User: How does a small helical binder grip a site that mixes positively charged arginines, exposed loop backbone, and the rings of a proline and a tyrosine? The target is a DUF2635 domain-containing protein, and the binder has 77 residues.

Target sequence: MKQRFMKPARKGLVVRQPHNGRPLPAEGAWVAWTGYWVRRHAEGSVVEAQPPKQPKAPAKAPARDQQETD

Starting binder: SNLSDEMLIQESILLIKYMKNAIKNGEALEIFEFRKEEFRLVKADAKRSKDKKVKRLLKKLKKAFADLRRAAREAAQ

Modelled complex:
Amino acid sequence: MKQRFMKPARKGLVVRQPHNGRPLPAEGAWVAWTGYWVRRHAEGSVVEAQPPKQPKAPAKAPARDQQETD
Amino acid sequence: SNLSDEMLIQESILLIKYMKNAIKNGEALEIFEFRKEEFRLVKADAKRSKDKKVKRLLKKLKKAFADLRRAAREAAQ
């Protein structure tokens, strides 16, 4: 299913998620791109946002050996 | 709105499901205004479609909404 990262277009604007009726977070969330969201975007209630970057895998510390057995 | 018939079919099926679940879970009153607005928008798009499955689903959606409205009114007494 296609996903898009969407957030409310303005601070304080309440846009509900259709599956549970709860508000879309102000910072945005991944949503299944259905007709519901097509309409919210067309009316200007939501905008596409940049999703948070994935946490990168733990990198080895430069001076600390991440290979220490624990 | 320029939704394809297939997207409108998917949305109609989901909205019917969500309305029925709200009745079963005792949430009809609390969610009624949200579902009413969704129903209005889907109905408008469905009325413009010539697709027979869209039209059949619109009939089911109208019944599901009538049931939801009844449940919400009963909860408000």

Model: It has to cover the nonpolar surfaces while giving polar groups partners to replace the water they lose. The starting design, our first running best, sets two helices against a target loop and a short target helix. Every structure and outcome here is computed, and none is measured in a laboratory.

User: What does F34Y do, in the binder's second helix?

Model: It is predicted to diminish binding sharply. Binder Phe34 nestles among the target's Arg16, Pro18, Gly21 and Tyr36, whereas the mutant has no reliable placement on the target. Tyrosine adds only a hydroxyl, which suggests that this spot lacks either the room or a hydrogen-bonding partner for it.

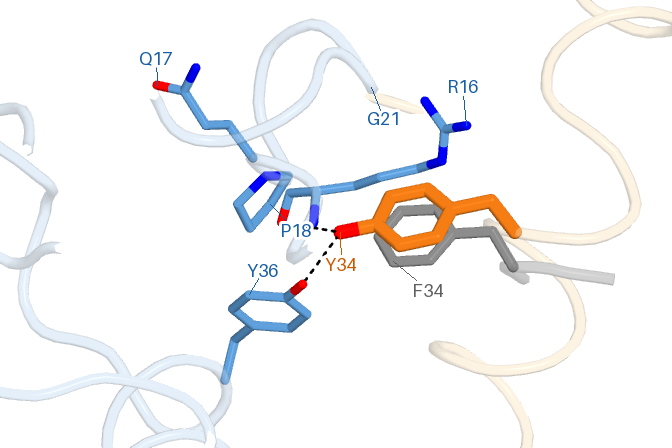
F34Y, with the old side chain in gray, the new one in orange, and target Arg16, Gln17, Pro18, Gly21 and Tyr36 in blue. The close-ups each come from a single predicted structure, whose polar contacts are dashed; only those that persist from model to model count as bonds in the text.

User: And Y18Q, in the first helix?

Model: Predicted binding is greatly diminished. Binder Tyr18 lies against target Pro18 and His19, and with glutamine there the complex becomes uncertain. A flexible amide is probably a poor replacement for a broad, flat ring resting on other rings.

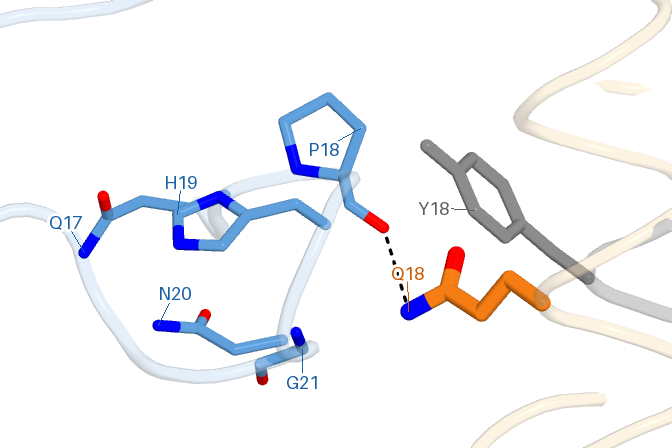
Y18Q beside the target loop from Gln17 to Gly21.

User: What about E11Y, also in the first helix?

Model: This mutant is predicted to diminish binding. Binder Glu11 does three jobs: it touches target Gly35, hydrogen-bonds to the backbone of Tyr36 and forms a salt bridge with Arg39. Tyrosine rests against Gly35 and Tyr36 but makes neither polar link, and its packing apparently falls short of replacing them.

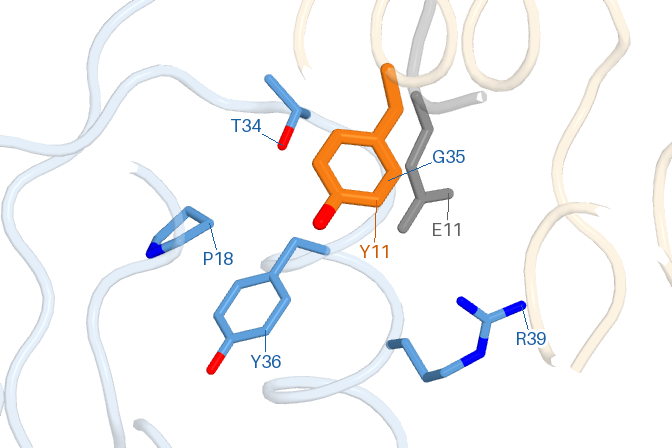
E11Y with target Pro18, Thr34, Gly35, Tyr36 and Arg39.

User: Suppose E11W comes together with Y18H.

Model: The pair is expected to diminish binding. Tryptophan covers target Gly35, Tyr36 and Arg39, giving up the glutamate's hydrogen bond and salt bridge. Histidine stays against target Pro18 and His19 and adds a hydrogen bond to the Pro18 backbone. The loss resembles that of E11Y, but the two substitutions' shares cannot be separated.

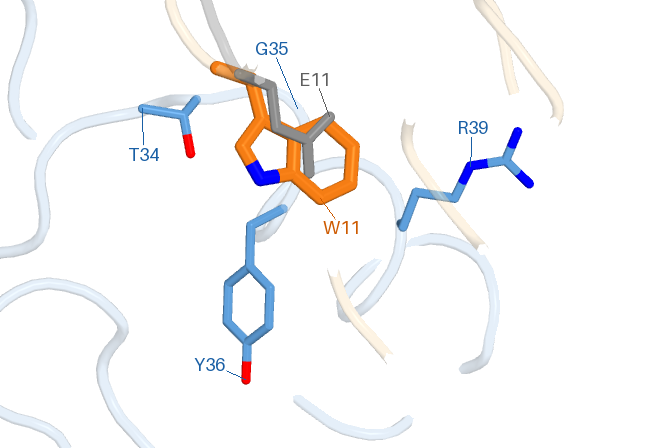
E11W near target Thr34, Gly35, Tyr36 and Arg39.

User: How does E11P with F34A fare?

Model: It is predicted to diminish binding severely, leaving no trustworthy bound arrangement. Proline removes the carboxylate that pairs with target Arg39 and may distort the first helix, while alanine removes the ring that sits by target Pro18 and Tyr36. Either could be enough.

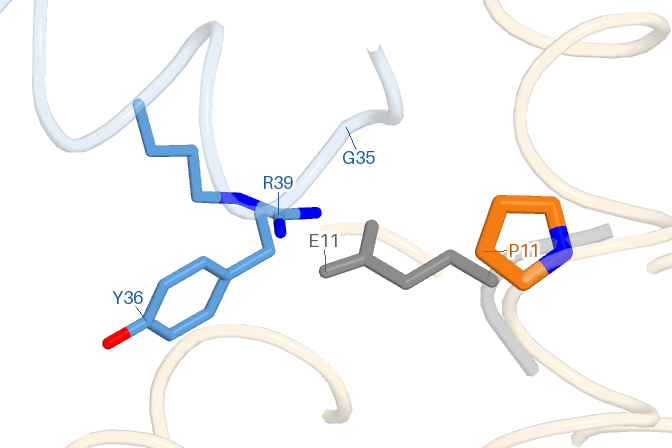
E11P laid onto the earlier design's pose, with target Gly35, Tyr36 and Arg39.

User: What happens with I31L and E38Q, both in the second helix?

Model: Together they are predicted to boost binding, and this mutant becomes the running best. Binder Ile31 only grazes target Gly21, and leucine likewise just brushes Asn20 and Gly21. Binder Gln38 leans on target Tyr36 as the glutamate does, while binder Arg35, already bonded to the target's Pro18 backbone, gains a hydrogen bond to that of His19. A neutral amide may be easier to bury than a charge, though neither substitution is tested alone.

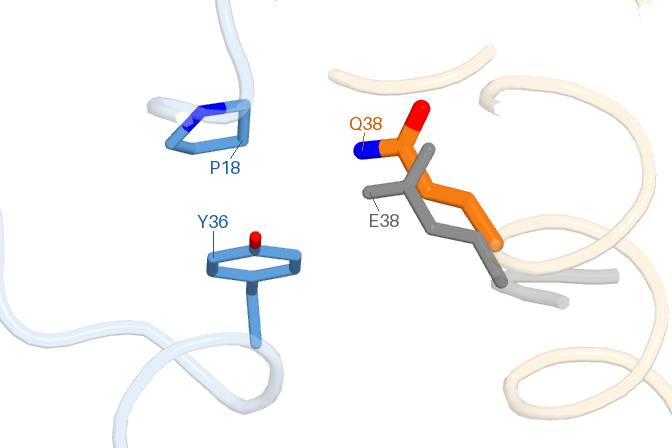
E38Q beside target Pro18 and Tyr36.

User: With those carried forward, what does L41W do further along that helix?

Model: Predicted binding is essentially unchanged, so the leucine stays. Binder Leu41 touches target Arg39. Tryptophan spreads across Tyr36, Arg39 and Arg40, with a backbone hydrogen bond to Arg39, and binder Glu37 gains a salt bridge to target Arg40. The contacts do not explain why these additions bring no benefit.

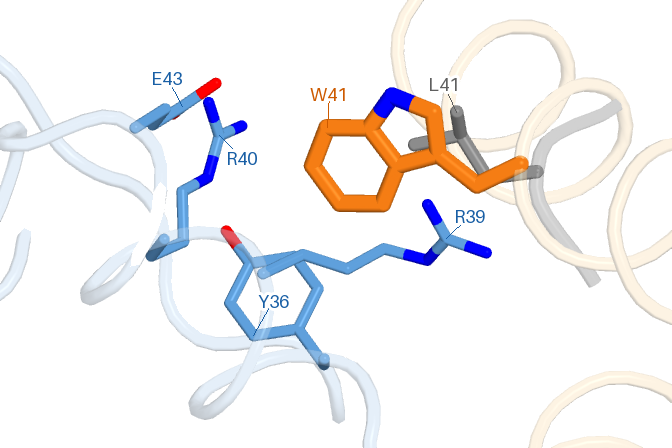
L41W with target Tyr36, Arg39, Arg40 and Glu43.

User: What is the effect of F34Q?

Model: It is predicted to diminish binding greatly. In the running best, binder Phe34 contacts target Arg16, Gln17, Pro18, Gly21 and Tyr36. Glutamine trades all that packing for a hydrogen bond to the Gln17 backbone, seemingly poor compensation for the surface the ring covers.

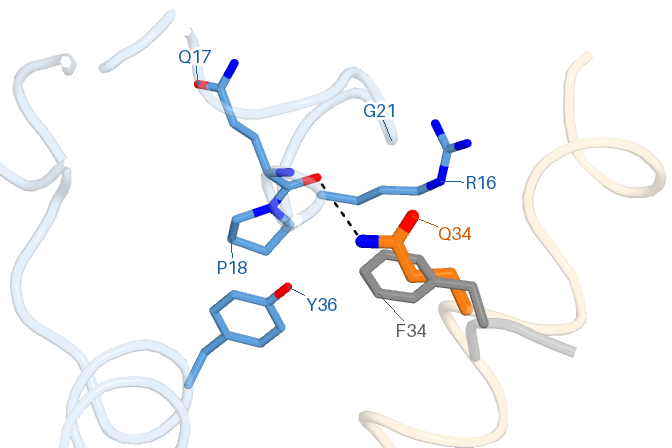
F34Q among target Arg16, Gln17, Pro18, Gly21 and Tyr36.

User: And L41E?

Model: This substitution is predicted to boost binding, and it joins the running best. Glutamate keeps the leucine's contact with target Arg39 and adds salt bridges to both Arg39 and Arg40. Binder Gln38 also gains a hydrogen bond to the target's Pro18 backbone. Set beside the tryptophan result, this suggests that the arginine pair rewards complementary charge more than bulk.

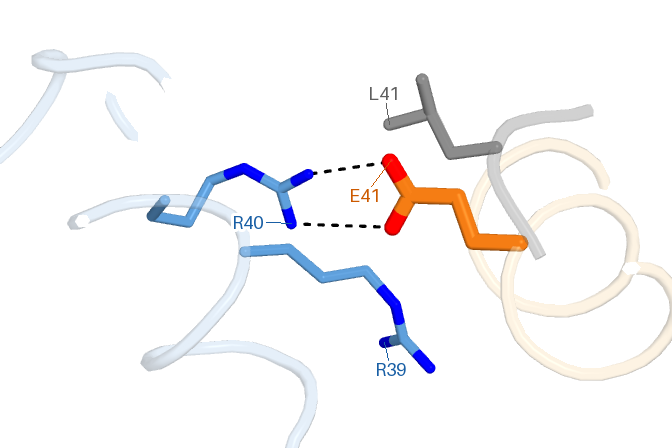
L41E facing target Arg39 and Arg40.

User: From there, what about L8F in the first helix, plus E41H?

Model: Modelled binding diminishes steeply. Binder Leu8 skims target Arg39, while phenylalanine finds no lasting contact. Histidine still touches Arg39 but loses both salt bridges. The binder also shifts, parting its Leu3 from target Val38 and breaking the bonds from its Gln38 to target Pro18 and its Asp45 to target Arg39. Lost charge is a plausible cause, though L8F may contribute.

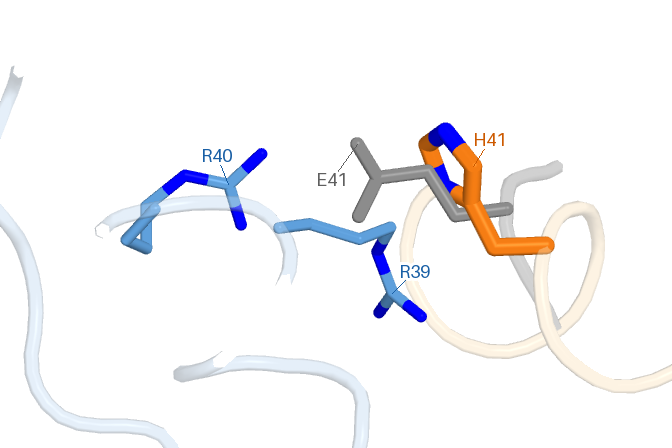
E41H next to target Arg39 and Arg40.

User: How do M7P and K17V, both in the first helix, compare?

Model: They leave predicted binding about level and are not kept. Binder Met7 lies against target Trp33 and Thr34; proline retains Thr34, and its backbone hydrogen-bonds to that of Gly35. Neither lysine nor valine at binder position 17 steadily touches the target. Binder Glu11 gains packing against target Tyr36, while binder Leu3 leaves target Gly35 and Val38, so gains and losses may cancel.

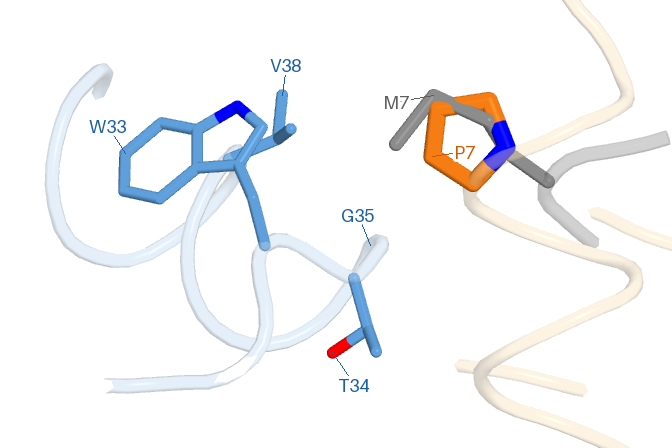
M7P with target Trp33, Thr34, Gly35 and Val38.

User: What does E11D do?

Model: It is predicted to diminish binding drastically, and no dependable docking emerges. Aspartate keeps the charge but is one methylene shorter, so it probably cannot reach both the target's Tyr36 backbone and Arg39 as glutamate does. It also lacks the broad surface that may cushion the loss with tyrosine.

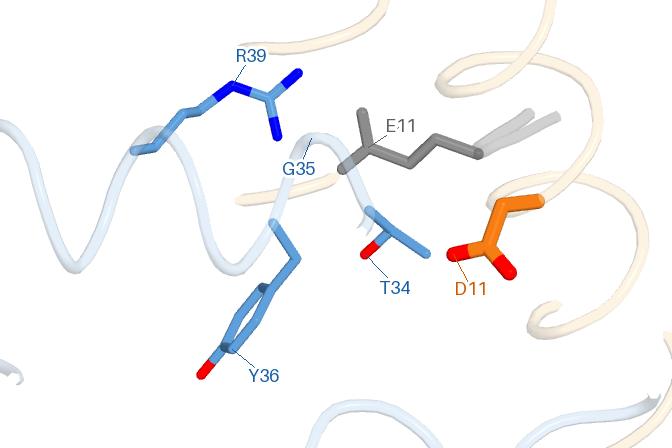
E11D laid onto the earlier design's pose, with target Thr34, Gly35, Tyr36 and Arg39.

User: And E11A combined with L31Q?

Model: Binding is expected to diminish by a wide margin. Alanine keeps none of binder Glu11's contacts. Binder Gln31 goes beyond the leucine's light touch to bond with the target's Asn20 backbone, and binder Glu27 pairs with target Arg22. However, binder Met7 leaves target Thr34, binder Arg35 and Gln38 lose their respective bonds to target His19 and Pro18, and binder Glu41 sits near the like-charged target Glu43. The other position 11 mutants make alanine the likelier cause, without isolating it.

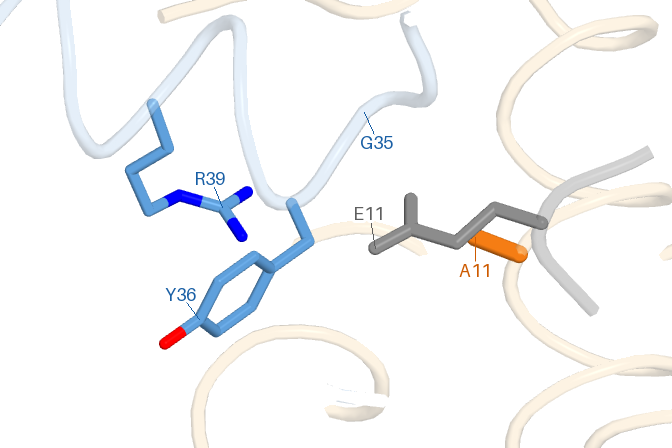
E11A near target Gly35, Tyr36 and Arg39.

User: What about Y18F?

Model: No real change in binding is predicted, and the running best keeps its tyrosine. Phenylalanine rests on target Pro18 and His19 in the same way, although binder Glu41 comes close to target Glu43. Taken with Y18Q, this implies that the ring matters here and the hydroxyl is dispensable.

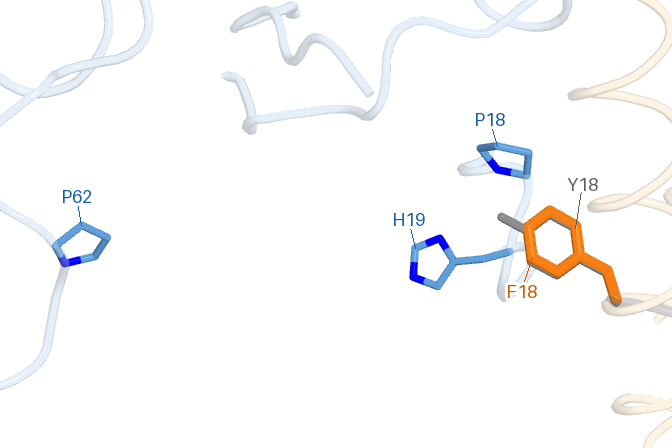
Y18F with target Pro18, His19 and Pro62.

User: How does F34D turn out?

Model: Computed binding is heavily diminished. Aspartate forms a salt bridge with target Arg16 but gives up all the ring's packing. The bonds from binder Arg35 to target His19 and from binder Gln38 to target Pro18 disappear, and binder Glu41 nears target Glu43. Pairing with an arginine seems not to pay when it costs this much nonpolar contact.

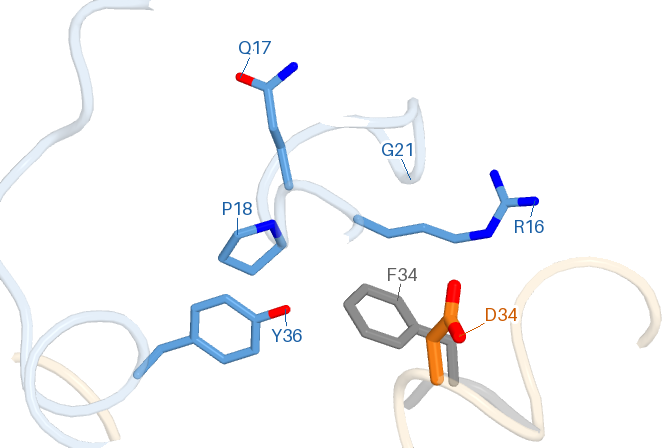
F34D among target Arg16, Gln17, Pro18, Gly21 and Tyr36.

User: Suppose L14I, in the first helix, accompanies F34V.

Model: That mutant is predicted to diminish binding greatly, and its position on the target is unresolved. In the running best, binder Leu14 touches target Met1, and binder Phe34 spans the target's loop and Tyr36. Both replacements are hydrophobic, but valine is probably too short for that span, and beta-branched residues suit helices less well. Their individual effects are unknown.

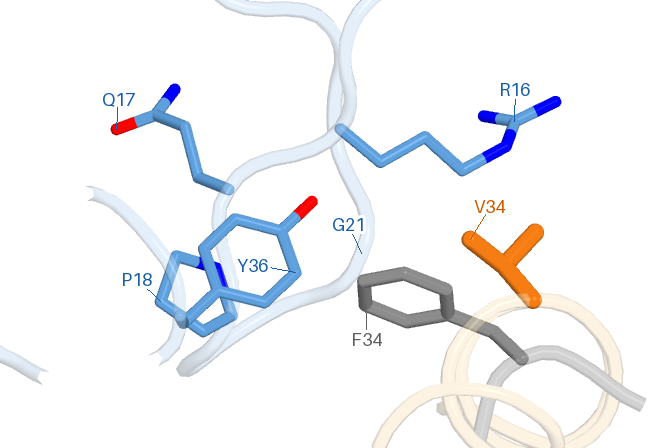
F34V laid onto the earlier design's pose, with target Arg16, Gln17, Pro18, Gly21 and Tyr36.

User: What comes of Y18Q with Q38E?

Model: Predicted binding diminishes sharply, with no convincing complex. The binder loses its ring against target Pro18 and His19. Its Gln38 amide can also donate a hydrogen bond to the target's Pro18 carbonyl, which a charged glutamate cannot. Since Y18Q alone is very costly in the starting design, this says little about Q38E itself.

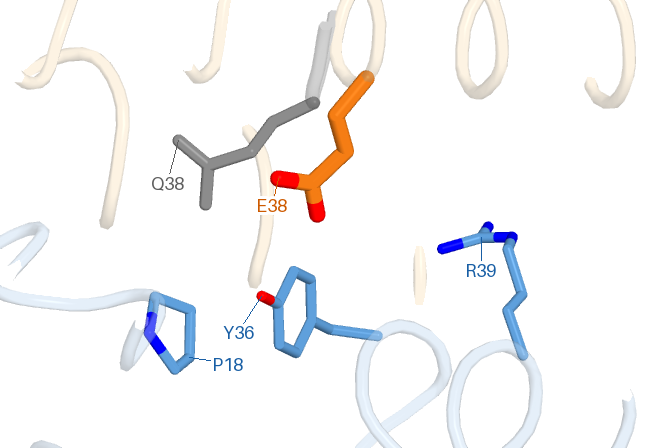
Q38E laid onto the earlier design's pose, with target Pro18, Tyr36 and Arg39.

User: And R35E, in the second helix?

Model: The charge reversal is predicted to diminish binding severely, and the binder cannot be placed with confidence. Binder Arg35 hydrogen-bonds to the backbone of target Pro18 and His19. Backbone carbonyls need donors, so glutamate would presumably face them with oxygens that repel instead.

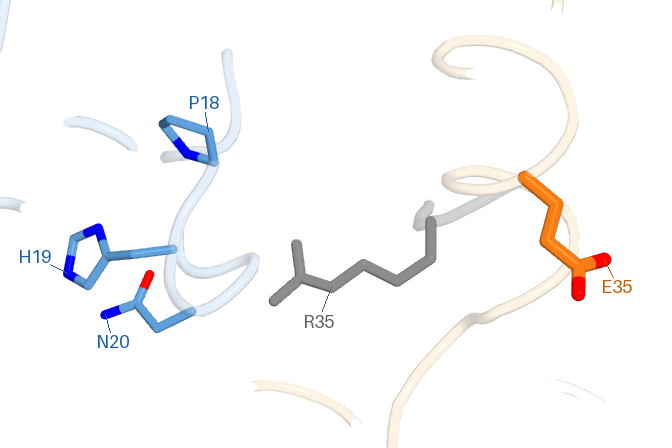
R35E beside target Pro18, His19 and Asn20.

User: What about the first-helix neighbors Q10A and E11W?

Model: They are predicted to diminish binding. Alanine loses binder Gln10's contact with target Met1. Tryptophan lies across target Pro18, Thr34, Gly35 and Tyr36 without the glutamate's polar links. Binder Gln38 also loses its bond to target Pro18, and binder Arg48 approaches the like-charged target Arg39. A large ring again looks like only a partial substitute for glutamate, though Q10A may share the cost.

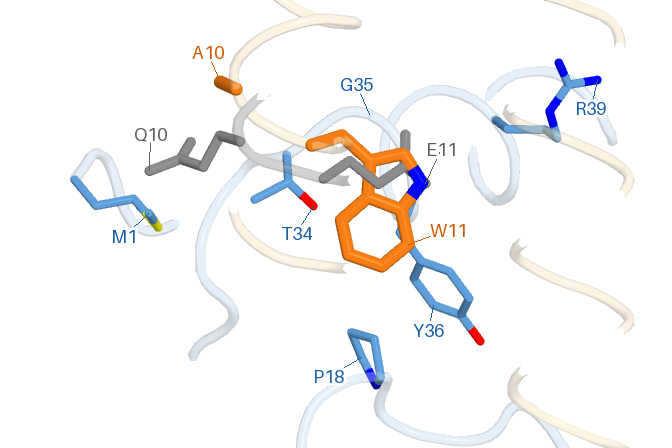
E11W and Q10A with target Met1, Pro18, Thr34, Gly35, Tyr36 and Arg39.

User: Which design is best overall?

Model: The one carrying I31L, E38Q and L41E. Together they are predicted to boost binding greatly over the start, with a confidently modelled interface.

Final binder: SNLSDEMLIQESILLIKYMKNAIKNGEALELFEFRKEQFREVKADAKRSKDKKVKRLLKKLKKAFADLRRAAREAAQ

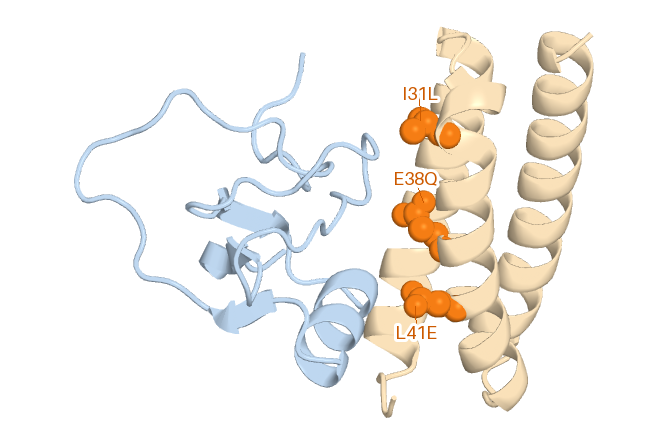
The whole final complex, with the target in pale blue, the binder in pale orange, and the side chains that differ from the start as orange spheres.

User: So what does this target want from a binder?

Model: Against the target loop around Pro18, the predictions favor rings and hydrogen-bond donors. Binder position 34 wants phenylalanine, with even tyrosine faring far worse, while position 18 accepts tyrosine or phenylalanine. Binder Arg35 and Gln38 supply donors to the loop's backbone, although the evidence for glutamine, as for Leu31, comes only from paired substitutions.

Against the target helix, they favor well-placed acids. Binder Glu11 reaches both the target's Tyr36 backbone and Arg39, binder Glu41 bridges target Arg39 and Arg40, and binder Asp45 adds another salt bridge to Arg39. Binder positions 7 and 17 appear more forgiving.

The predictions argue against small or polar residues at binder position 34, losing the ring at 18, an acid at 35, and shortening or replacing the glutamate at 11. Extra bulk at 11 or 41 brings no predicted gain, even when it touches more of the target.